Client: The target is Thioredoxin-like protein 4A from Colletotrichum: MGSIVIPHLNSGWHVDQAILSEEERLVVIRFGRDADPSCMQQDEVLYRISERVKNFAVIYVCDIDQVPDFNQMYELYDPCTIMFFFRNKHMMVDFGTGNNNKVRRRHNPS

The starting antibody Fv, numbered sequentially along each chain, is: VH: QVQLVESGGGVVQPGRSLRLSCAASGFKIKKSLIHWVRQAPGKGLEWVALISGLWDRKYYADSVKGRFTISRDNSKNTVYLQVNTLRAEDTALYYCARFEFTKPDTPIPGGFYWGQGTLVTVSS VL: QSVLTQPPSVSAAPGQMVTISCSGSSSNSGNQAFSWYQHLPGTAPKLLIYDNNKRPSGIPDRFSGSKSGTSVTLGITGLQTGDEADYYCGTDGNKDQPYVFGGGTKLTVL

Modelled complex:
């Protein structure tokens, strides 16, 4: 259910725009596949918190087959990876799923 | 406040080149997706190319791949389209446009915000 | 690639109402967000409708958009002679054509 309602980024350029458009909020992107069970579990959590954190974060999902642009660059080898982007930094975070979740911050060029 | 101004069009012979410019004001091109869209006489709108503000991702329509190159200069807040090996079918009014997608929680309209265009005429 | 089909022309008298249809050839058009653009001769195209049915600030409510299945419709009520223009629908595409425009519809106000 969460995967259906979370906004989808359907291209590399939409991912770029989502990251670039946020000056003060965390951009959270789940890379993976909506039908993957670990993605389903993560998406449910992301959906449940999305309204509560809207002042601090914006949440998207991105299909790694439809949008392969980031797979090599961010080493998206796991079935489900959650990345975080904030201004000019990015970070990797392990959420205890047995997968290596990634956190990324947007680089601040000024 | 937000403006896009195209320039660099003109009349040229087939096989020649032009550099089109898209000067932006009121926003930073390094934080934007900038597209080129053209309209040949009597025809509809045709997407041509895009450049992302992040990592200089570039995309081209099949009709212009290998002949056109999109680039940007952040210090001048300007996007360029180098149009090489021009053909008669490249004759068109060339627009640059900023793309915005609809955010889930913000009332910012998604879609293109357009400049006024610059005319390229390819004639022998 | 994806094709968006619009009628080549429509006409109606001042004060009347017209609709302009736009449909994709792909089943994926059911989930896509469509925009409508007005292109008056000698001017830049102007965004009329985004996200299927939303109006930007400054667009009168006599312009409306709707979506039913794979088909979207622009409605214009209270037609004015200044509404004579070309109208394009558009939506996101893929890596080979990131944005897709319809073929355009010429509106004549008789």
């Amino acid at each position: 259910m969460g995967s259906i309602v979370i906004p989808h980024l359907n291209s590399g350029w939409h991912v770029d725009q989502a990251i670039l458009s946020e000056e003060e909020r965390l951009v959270v992107i789940r890379f993976g596949r909506d039908a993957d069970p670990s993605c389903m579990q993560q998406d449910e959590v992301l959906y449940r918190i999305s309204e509560r954190v809207k002042n601090f974060a914006v949440i998207y999902v991105c299909d790694i087959d439809q949008v392969p642009d980031f797979n090599q660059m961010y080493e998206l080898y796991d079935p489900c990876t959650i990345m975080f982007f904030f201004r000019n930094k990015h970070m990797m975070v392990d959420f205890g799923t047995g997968n290596n979740n990634k956190v990324r911050r947007r680089h601040n060029p000024s | 406040q937000v403006q896009l101004v195209e320039s660099g069009g003109g009349v040229v012979q087939p096989g020649r080149s032009l550099r089109l410019s898209c000067a932006a004001s009121g926003f930073k091109i390094k934080k934007s997706l900038i597209h080129w869209v053209r309209q040949a006489p009597g025809k509809g709108l045709e997407w041509v190319a895009l450049i992302s503000g992040l990592w200089d991702r570039k995309y081209y329509a099949d009709s212009v791949k290998g002949r056109f190159t999109i680039s940007r200069d952040n210090s001048k807040n300007t996007v360029y389209l180098q149009v090489n090996t021009l053909r008669a079918e490249d004759t068109a009014l060339y627009y640059c446009a900023r793309f915005e997608f609809t955010k889930p929680d913000t009332p910012i309209p998604g879609g293109f915000y357009w400049g006024q265009g610059t005319l390229v005429t390819v004639s022998s | 690639q994806s094709v968006l089909t619009q009628p080549p022309s429509v006409s109606a008298a001042p004060g009347q109402m017209v609709t302009i249809s736009c449909s994709g050839s792909s089943s994926n058009s059911g989930n896509q967000a469509f925009s409508w653009y007005q292109h008056l001769p000698g001017t830049a195209p102007k965004l009329l409708i985004y996200d299927n049915n939303k109006r930007p600030s400054g667009i009168p409510d006599r312009f409306s958009g709707s979506k039913s299945g794979t088909s979207v419709t622009l409605g214009i009520t209270g037609l004015q002679t200044g509404d004579e223009a070309d109208y394009y629908c558009g939506t996101d595409g893929n890596k080979d054509q990131p944005y897709v425009f319809g073929g355009g519809t010429k509106l004549t106000v008789l």

Consultant: All structures and binding effects here come from computational prediction, not from experiment.

Client: What does heavy Lys103→Asn in CDR-H3 do?

Consultant: It is predicted to bind worse than the starting design, our reference. The lysine forms a salt bridge with target Glu22 and a hydrogen bond to the Ser21 backbone, though it lies near the like-charged Arg25. Asparagine yields no reliable pose, so its contacts are unknown.

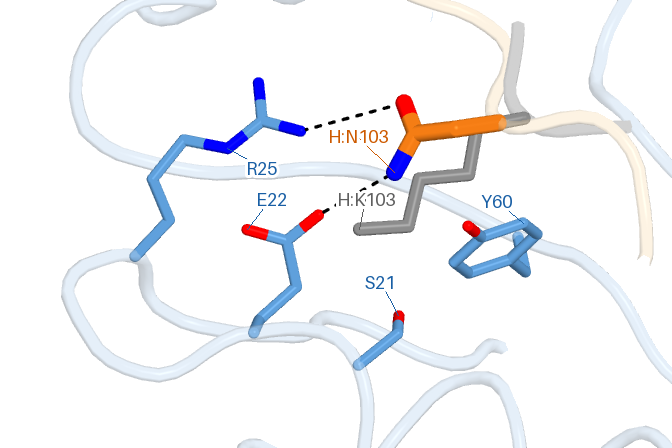
Heavy Lys103→Asn beside target Ser21, Glu22, Arg25 and Tyr60, with the old side chain gray, the new one orange and target residues blue. Only one of the repeated predictions is pictured each time, with dashes for its possible hydrogen bonds; some don't hold up in repeat predictions, and the text doesn't count them.

Client: And heavy Lys103→Ile?

Consultant: Predicted binding is essentially unchanged, so the lysine stays. Isoleucine only grazes target Ser21, Glu22 and Arg25. The salt bridge therefore seems dispensable, and its loss alone cannot explain the asparagine result.

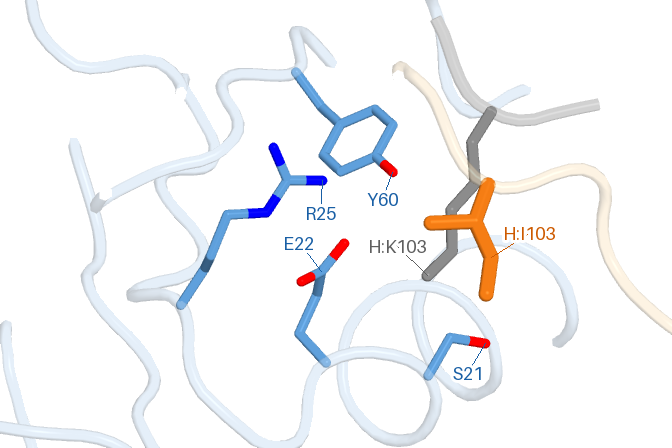
Heavy Lys103→Ile with target Ser21, Glu22, Arg25 and Tyr60.

Client: What about heavy Leu50→Met in CDR-H2 with light Asn94→Gln in CDR-L3?

Consultant: The variant is level with the reference in silico and is not kept. Methionine lies against target Trp13 as leucine does, one hydrophobic side chain replacing another. The light-chain asparagine only brushes Trp13, and glutamine finds no lasting contact.

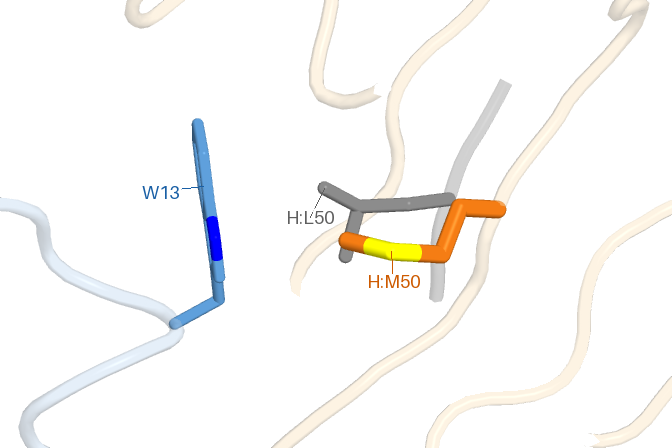
Heavy Leu50→Met with target Trp13.

Client: Suppose we combine heavy Ser32→Tyr in CDR-H1 with heavy Lys103→Glu?

Consultant: That underperforms in silico, with no dependable pose. The serine sits at the fringe of target Gln17 and Leu20, where tyrosine might not fit, and glutamate could be repelled by target Glu22. Either mutation could be responsible.

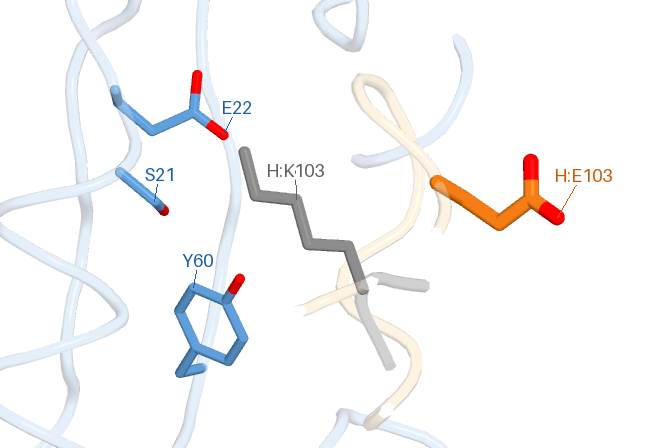
Heavy Lys103→Glu laid onto the reference pose, with target Ser21, Glu22 and Tyr60.

Client: How do heavy Ser52→His and Leu54→Asn, both in CDR-H2, fare?

Consultant: The pair is predicted to bind more weakly, and its placement is uncertain. In the reference, the serine hydrogen-bonds to target Asp16, while the leucine rests on Asp16, Ile19 and Leu20. Histidine may crowd this helix, or asparagine may suit its hydrophobic residues poorly.

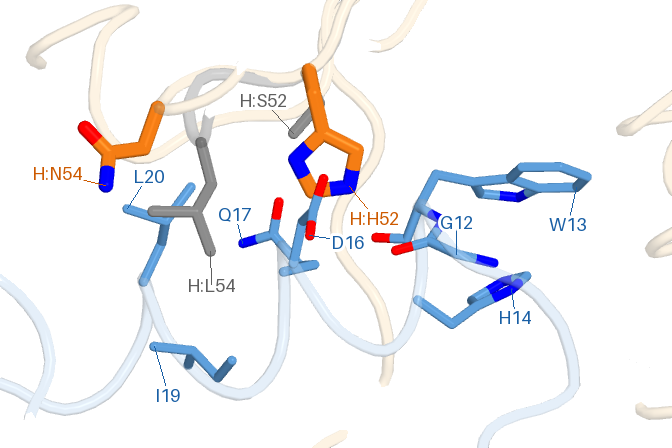
Heavy Ser52→His and Leu54→Asn laid onto the reference pose, with the target helix including Trp13, Asp16, Ile19 and Leu20.

Client: What happens with heavy Trp55→Phe in CDR-H2 plus light Asp92→Glu in CDR-L3?

Consultant: Predicted binding is improved, and this becomes the reference. Tryptophan leans on target Met73, whereas phenylalanine reaches Asp16, Phe70 and Met73 and adds a backbone hydrogen bond to Asp16. The smaller ring may settle more easily here. The light-chain glutamate keeps aspartate's hydrogen bond to target His14. This variant cannot apportion the gain between the mutations.

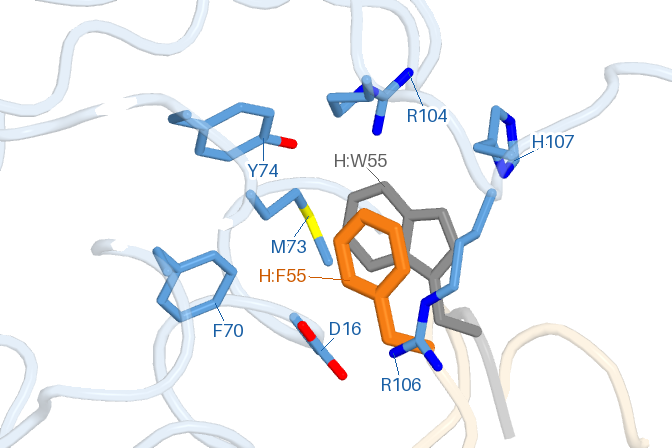
Heavy Trp55→Phe with target residues including Asp16, Phe70, Met73 and Tyr74.

Client: And heavy Ser52→Thr?

Consultant: It outperforms the reference in silico and replaces it. Like serine, threonine touches target Trp13 and Asp16 and hydrogen-bonds to Asp16. Around it, the backbones of heavy Gly53 and Leu54 now bond to Asp16, with Gly53 letting go of target Gln17. The added methyl group plausibly steadies the loop around the aspartate while preserving the hydroxyl.

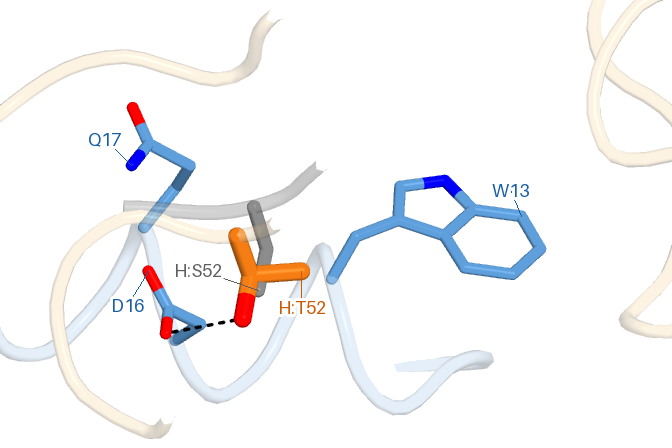
Heavy Ser52→Thr with target Trp13, Asp16 and Gln17.

Client: What does heavy Leu33→Phe in CDR-H1 do?

Consultant: The variant is predicted to bind more tightly and is our new reference. In the preceding design, the leucine has no stable contact. Phenylalanine spans target Asp16, Gln17 and Leu20, probably filling space along the helix. Heavy Phe101 also shifts from target His14 toward Leu20 and Ser21.

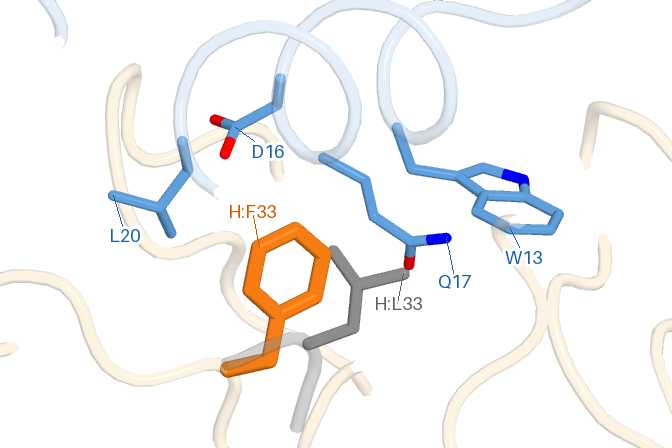
Heavy Leu33→Phe with target Trp13, Asp16, Gln17 and Leu20.

Client: How about heavy Pro107→Gly in CDR-H3?

Consultant: Predicted binding holds about steady, so proline remains. Proline rests on target Gln17 and makes a backbone hydrogen bond to it, while glycine has no persistent contact. A new salt bridge from heavy Lys103 to target Glu23 may help compensate.

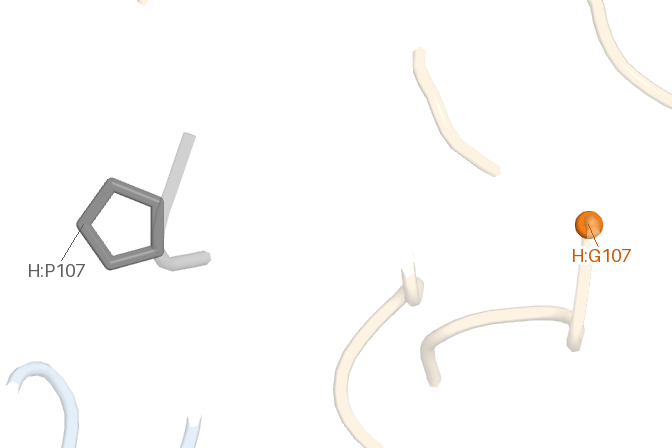
Heavy Pro107→Gly, with the old binder laid onto the new pose.

Client: What if heavy Phe33→Leu and Phe55→Trp are made together?

Consultant: Predicted binding is reduced, and both phenylalanines stay. Leucine merely skims target Gln17, giving up the ring's contacts with Asp16 and Leu20. Tryptophan keeps the backbone bond to Asp16 and trades target Met73 for Val15 and Tyr74. The lost packing at heavy 33 is a plausible cost, but both mutations may contribute.

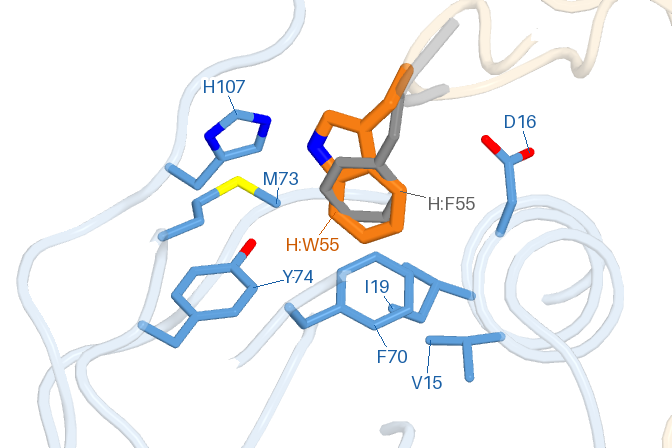
Heavy Phe55→Trp with target residues including Val15, Asp16, Ile19, Phe70, Met73 and Tyr74.

Client: And heavy Leu54→Asn with heavy Pro107→Leu?

Consultant: This variant is predicted to bind worse. Asparagine adds hydrogen bonds to target Asp16 but loses leucine's contact with Ile19, and heavy Gly53 releases Asp16. Leucine at heavy 107 only grazes target His14 and Gln17, without proline's backbone bond. The extra polar contacts evidently do not rescue the pair, though neither mutation can be singled out.

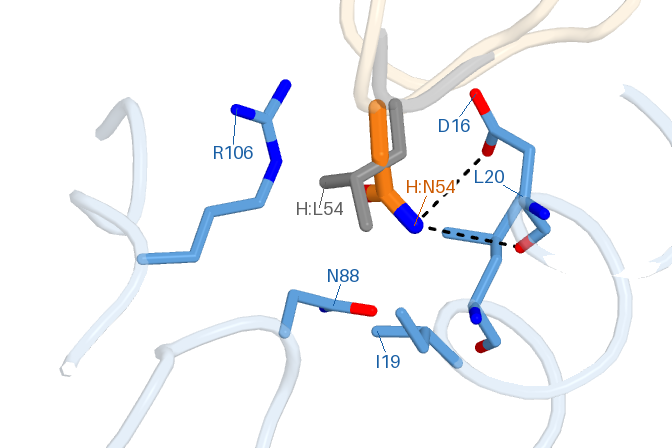
Heavy Leu54→Asn with target Asp16, Ile19, Leu20, Asn88 and Arg106.

Client: What about heavy Pro104→Gln in CDR-H3?

Consultant: It performs much like the reference in silico and is set aside. Proline touches target Glu22, whereas glutamine makes no consistent contact, suggesting that this contact contributes little.

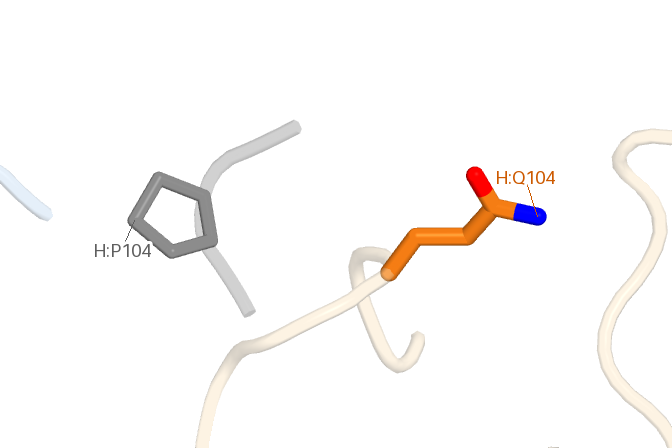
Heavy Pro104→Gln, with the old binder laid onto the new pose.

Client: And heavy Pro104→Gly?

Consultant: Predicted binding is about the same, and the reference stands. Glycine only brushes target Glu22 and Arg25, so neither proline's rigidity nor its packing seems essential here.

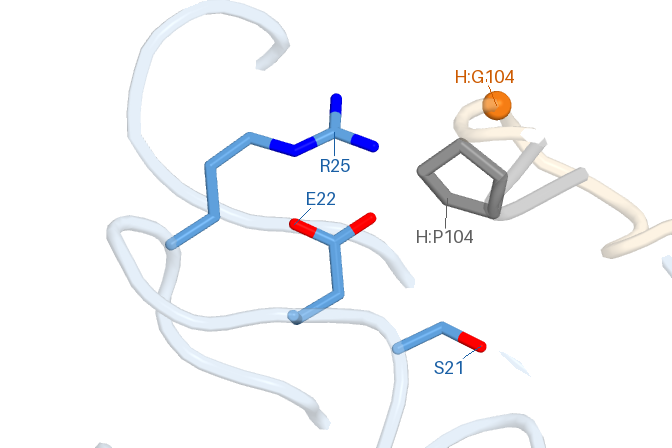
Heavy Pro104→Gly with target Ser21, Glu22 and Arg25.

Client: What does heavy Phe55→Trp do alone?

Consultant: It underperforms the reference in silico. Tryptophan contacts target Asp16, Ile19 and Leu20 but leaves Phe70 and Met73, and the backbone hydrogen bonds from heavy 53, 54 and 55 to Asp16 disappear. Its contacts differ between variants, but the larger ring seems to fit this site less well. With this mutation isolated, the predictions support keeping phenylalanine.

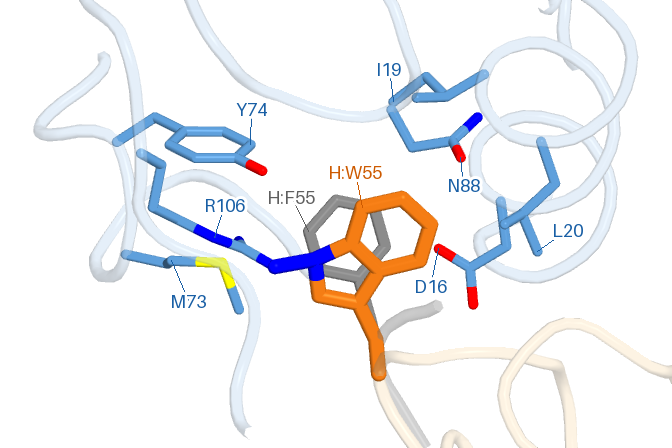
Heavy Phe55→Trp with target residues including Asp16, Ile19, Leu20, Met73 and Tyr74.

Client: How does heavy Pro107→Ser fare?

Consultant: There is no clear change in predicted binding, so it is not adopted. Serine, like glycine, loses proline's hold on target Gln17, while heavy Leu54 gains contact with target Asp16 and Leu20, perhaps offsetting that.

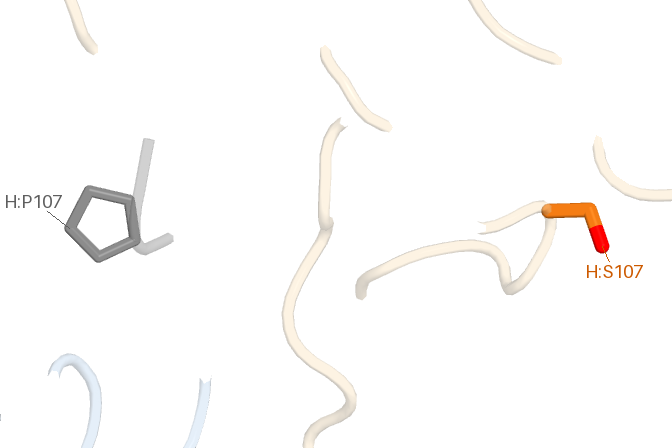
Heavy Pro107→Ser, with the old binder laid onto the new pose.

Client: Which design comes out best overall?

Consultant: The one carrying heavy Leu33→Phe, Ser52→Thr and Trp55→Phe with light Asp92→Glu. It is predicted to bind far better than the start, with a confidently modelled interface.

Its sequence is: VH: QVQLVESGGGVVQPGRSLRLSCAASGFKIKKSFIHWVRQAPGKGLEWVALITGLFDRKYYADSVKGRFTISRDNSKNTVYLQVNTLRAEDTALYYCARFEFTKPDTPIPGGFYWGQGTLVTVSS VL: QSVLTQPPSVSAAPGQMVTISCSGSSSNSGNQAFSWYQHLPGTAPKLLIYDNNKRPSGIPDRFSGSKSGTSVTLGITGLQTGDEADYYCGTEGNKDQPYVFGGGTKLTVL

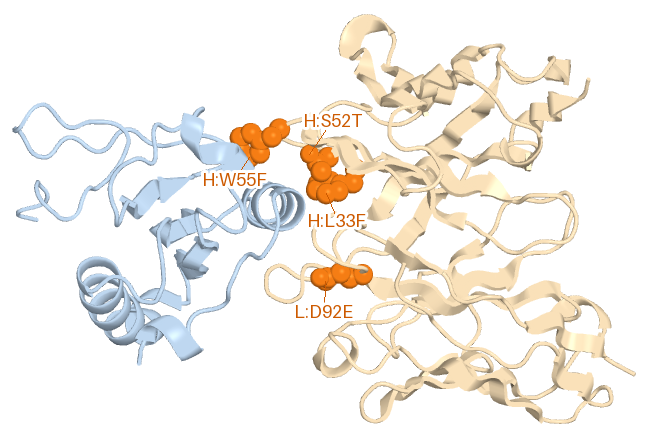
The final complex, with the target pale blue, the binder pale orange and side chains that differ from the start as orange spheres.

Client: So what does this target want from a binder?

Consultant: The predictions favor a close fit along the target helix bearing Trp13, Asp16, Gln17 and Leu20. Asp16 is central, held by a small hydroxyl side chain at heavy 52, preferably threonine, and the backbone of heavy 53 to 55. Phenylalanine is favored at heavy 33, against Gln17 and Leu20, and at heavy 55, against Ile19, Phe70 and Met73. Heavy Leu54 and Phe101 add hydrophobic packing. Heavy Tyr59 and light Pro98 cover target Trp13, and light Glu92 bonds to His14, though its own benefit is never isolated.

Heavy 104 and 107 tolerate the single substitutions tried, without gain. The predictions argue against tryptophan at heavy 55 and asparagine at heavy 103. Heavy Tyr32, His52, Asn54, Glu103 and Leu107 appear only in pairs that fare worse, so they warrant caution without individual blame.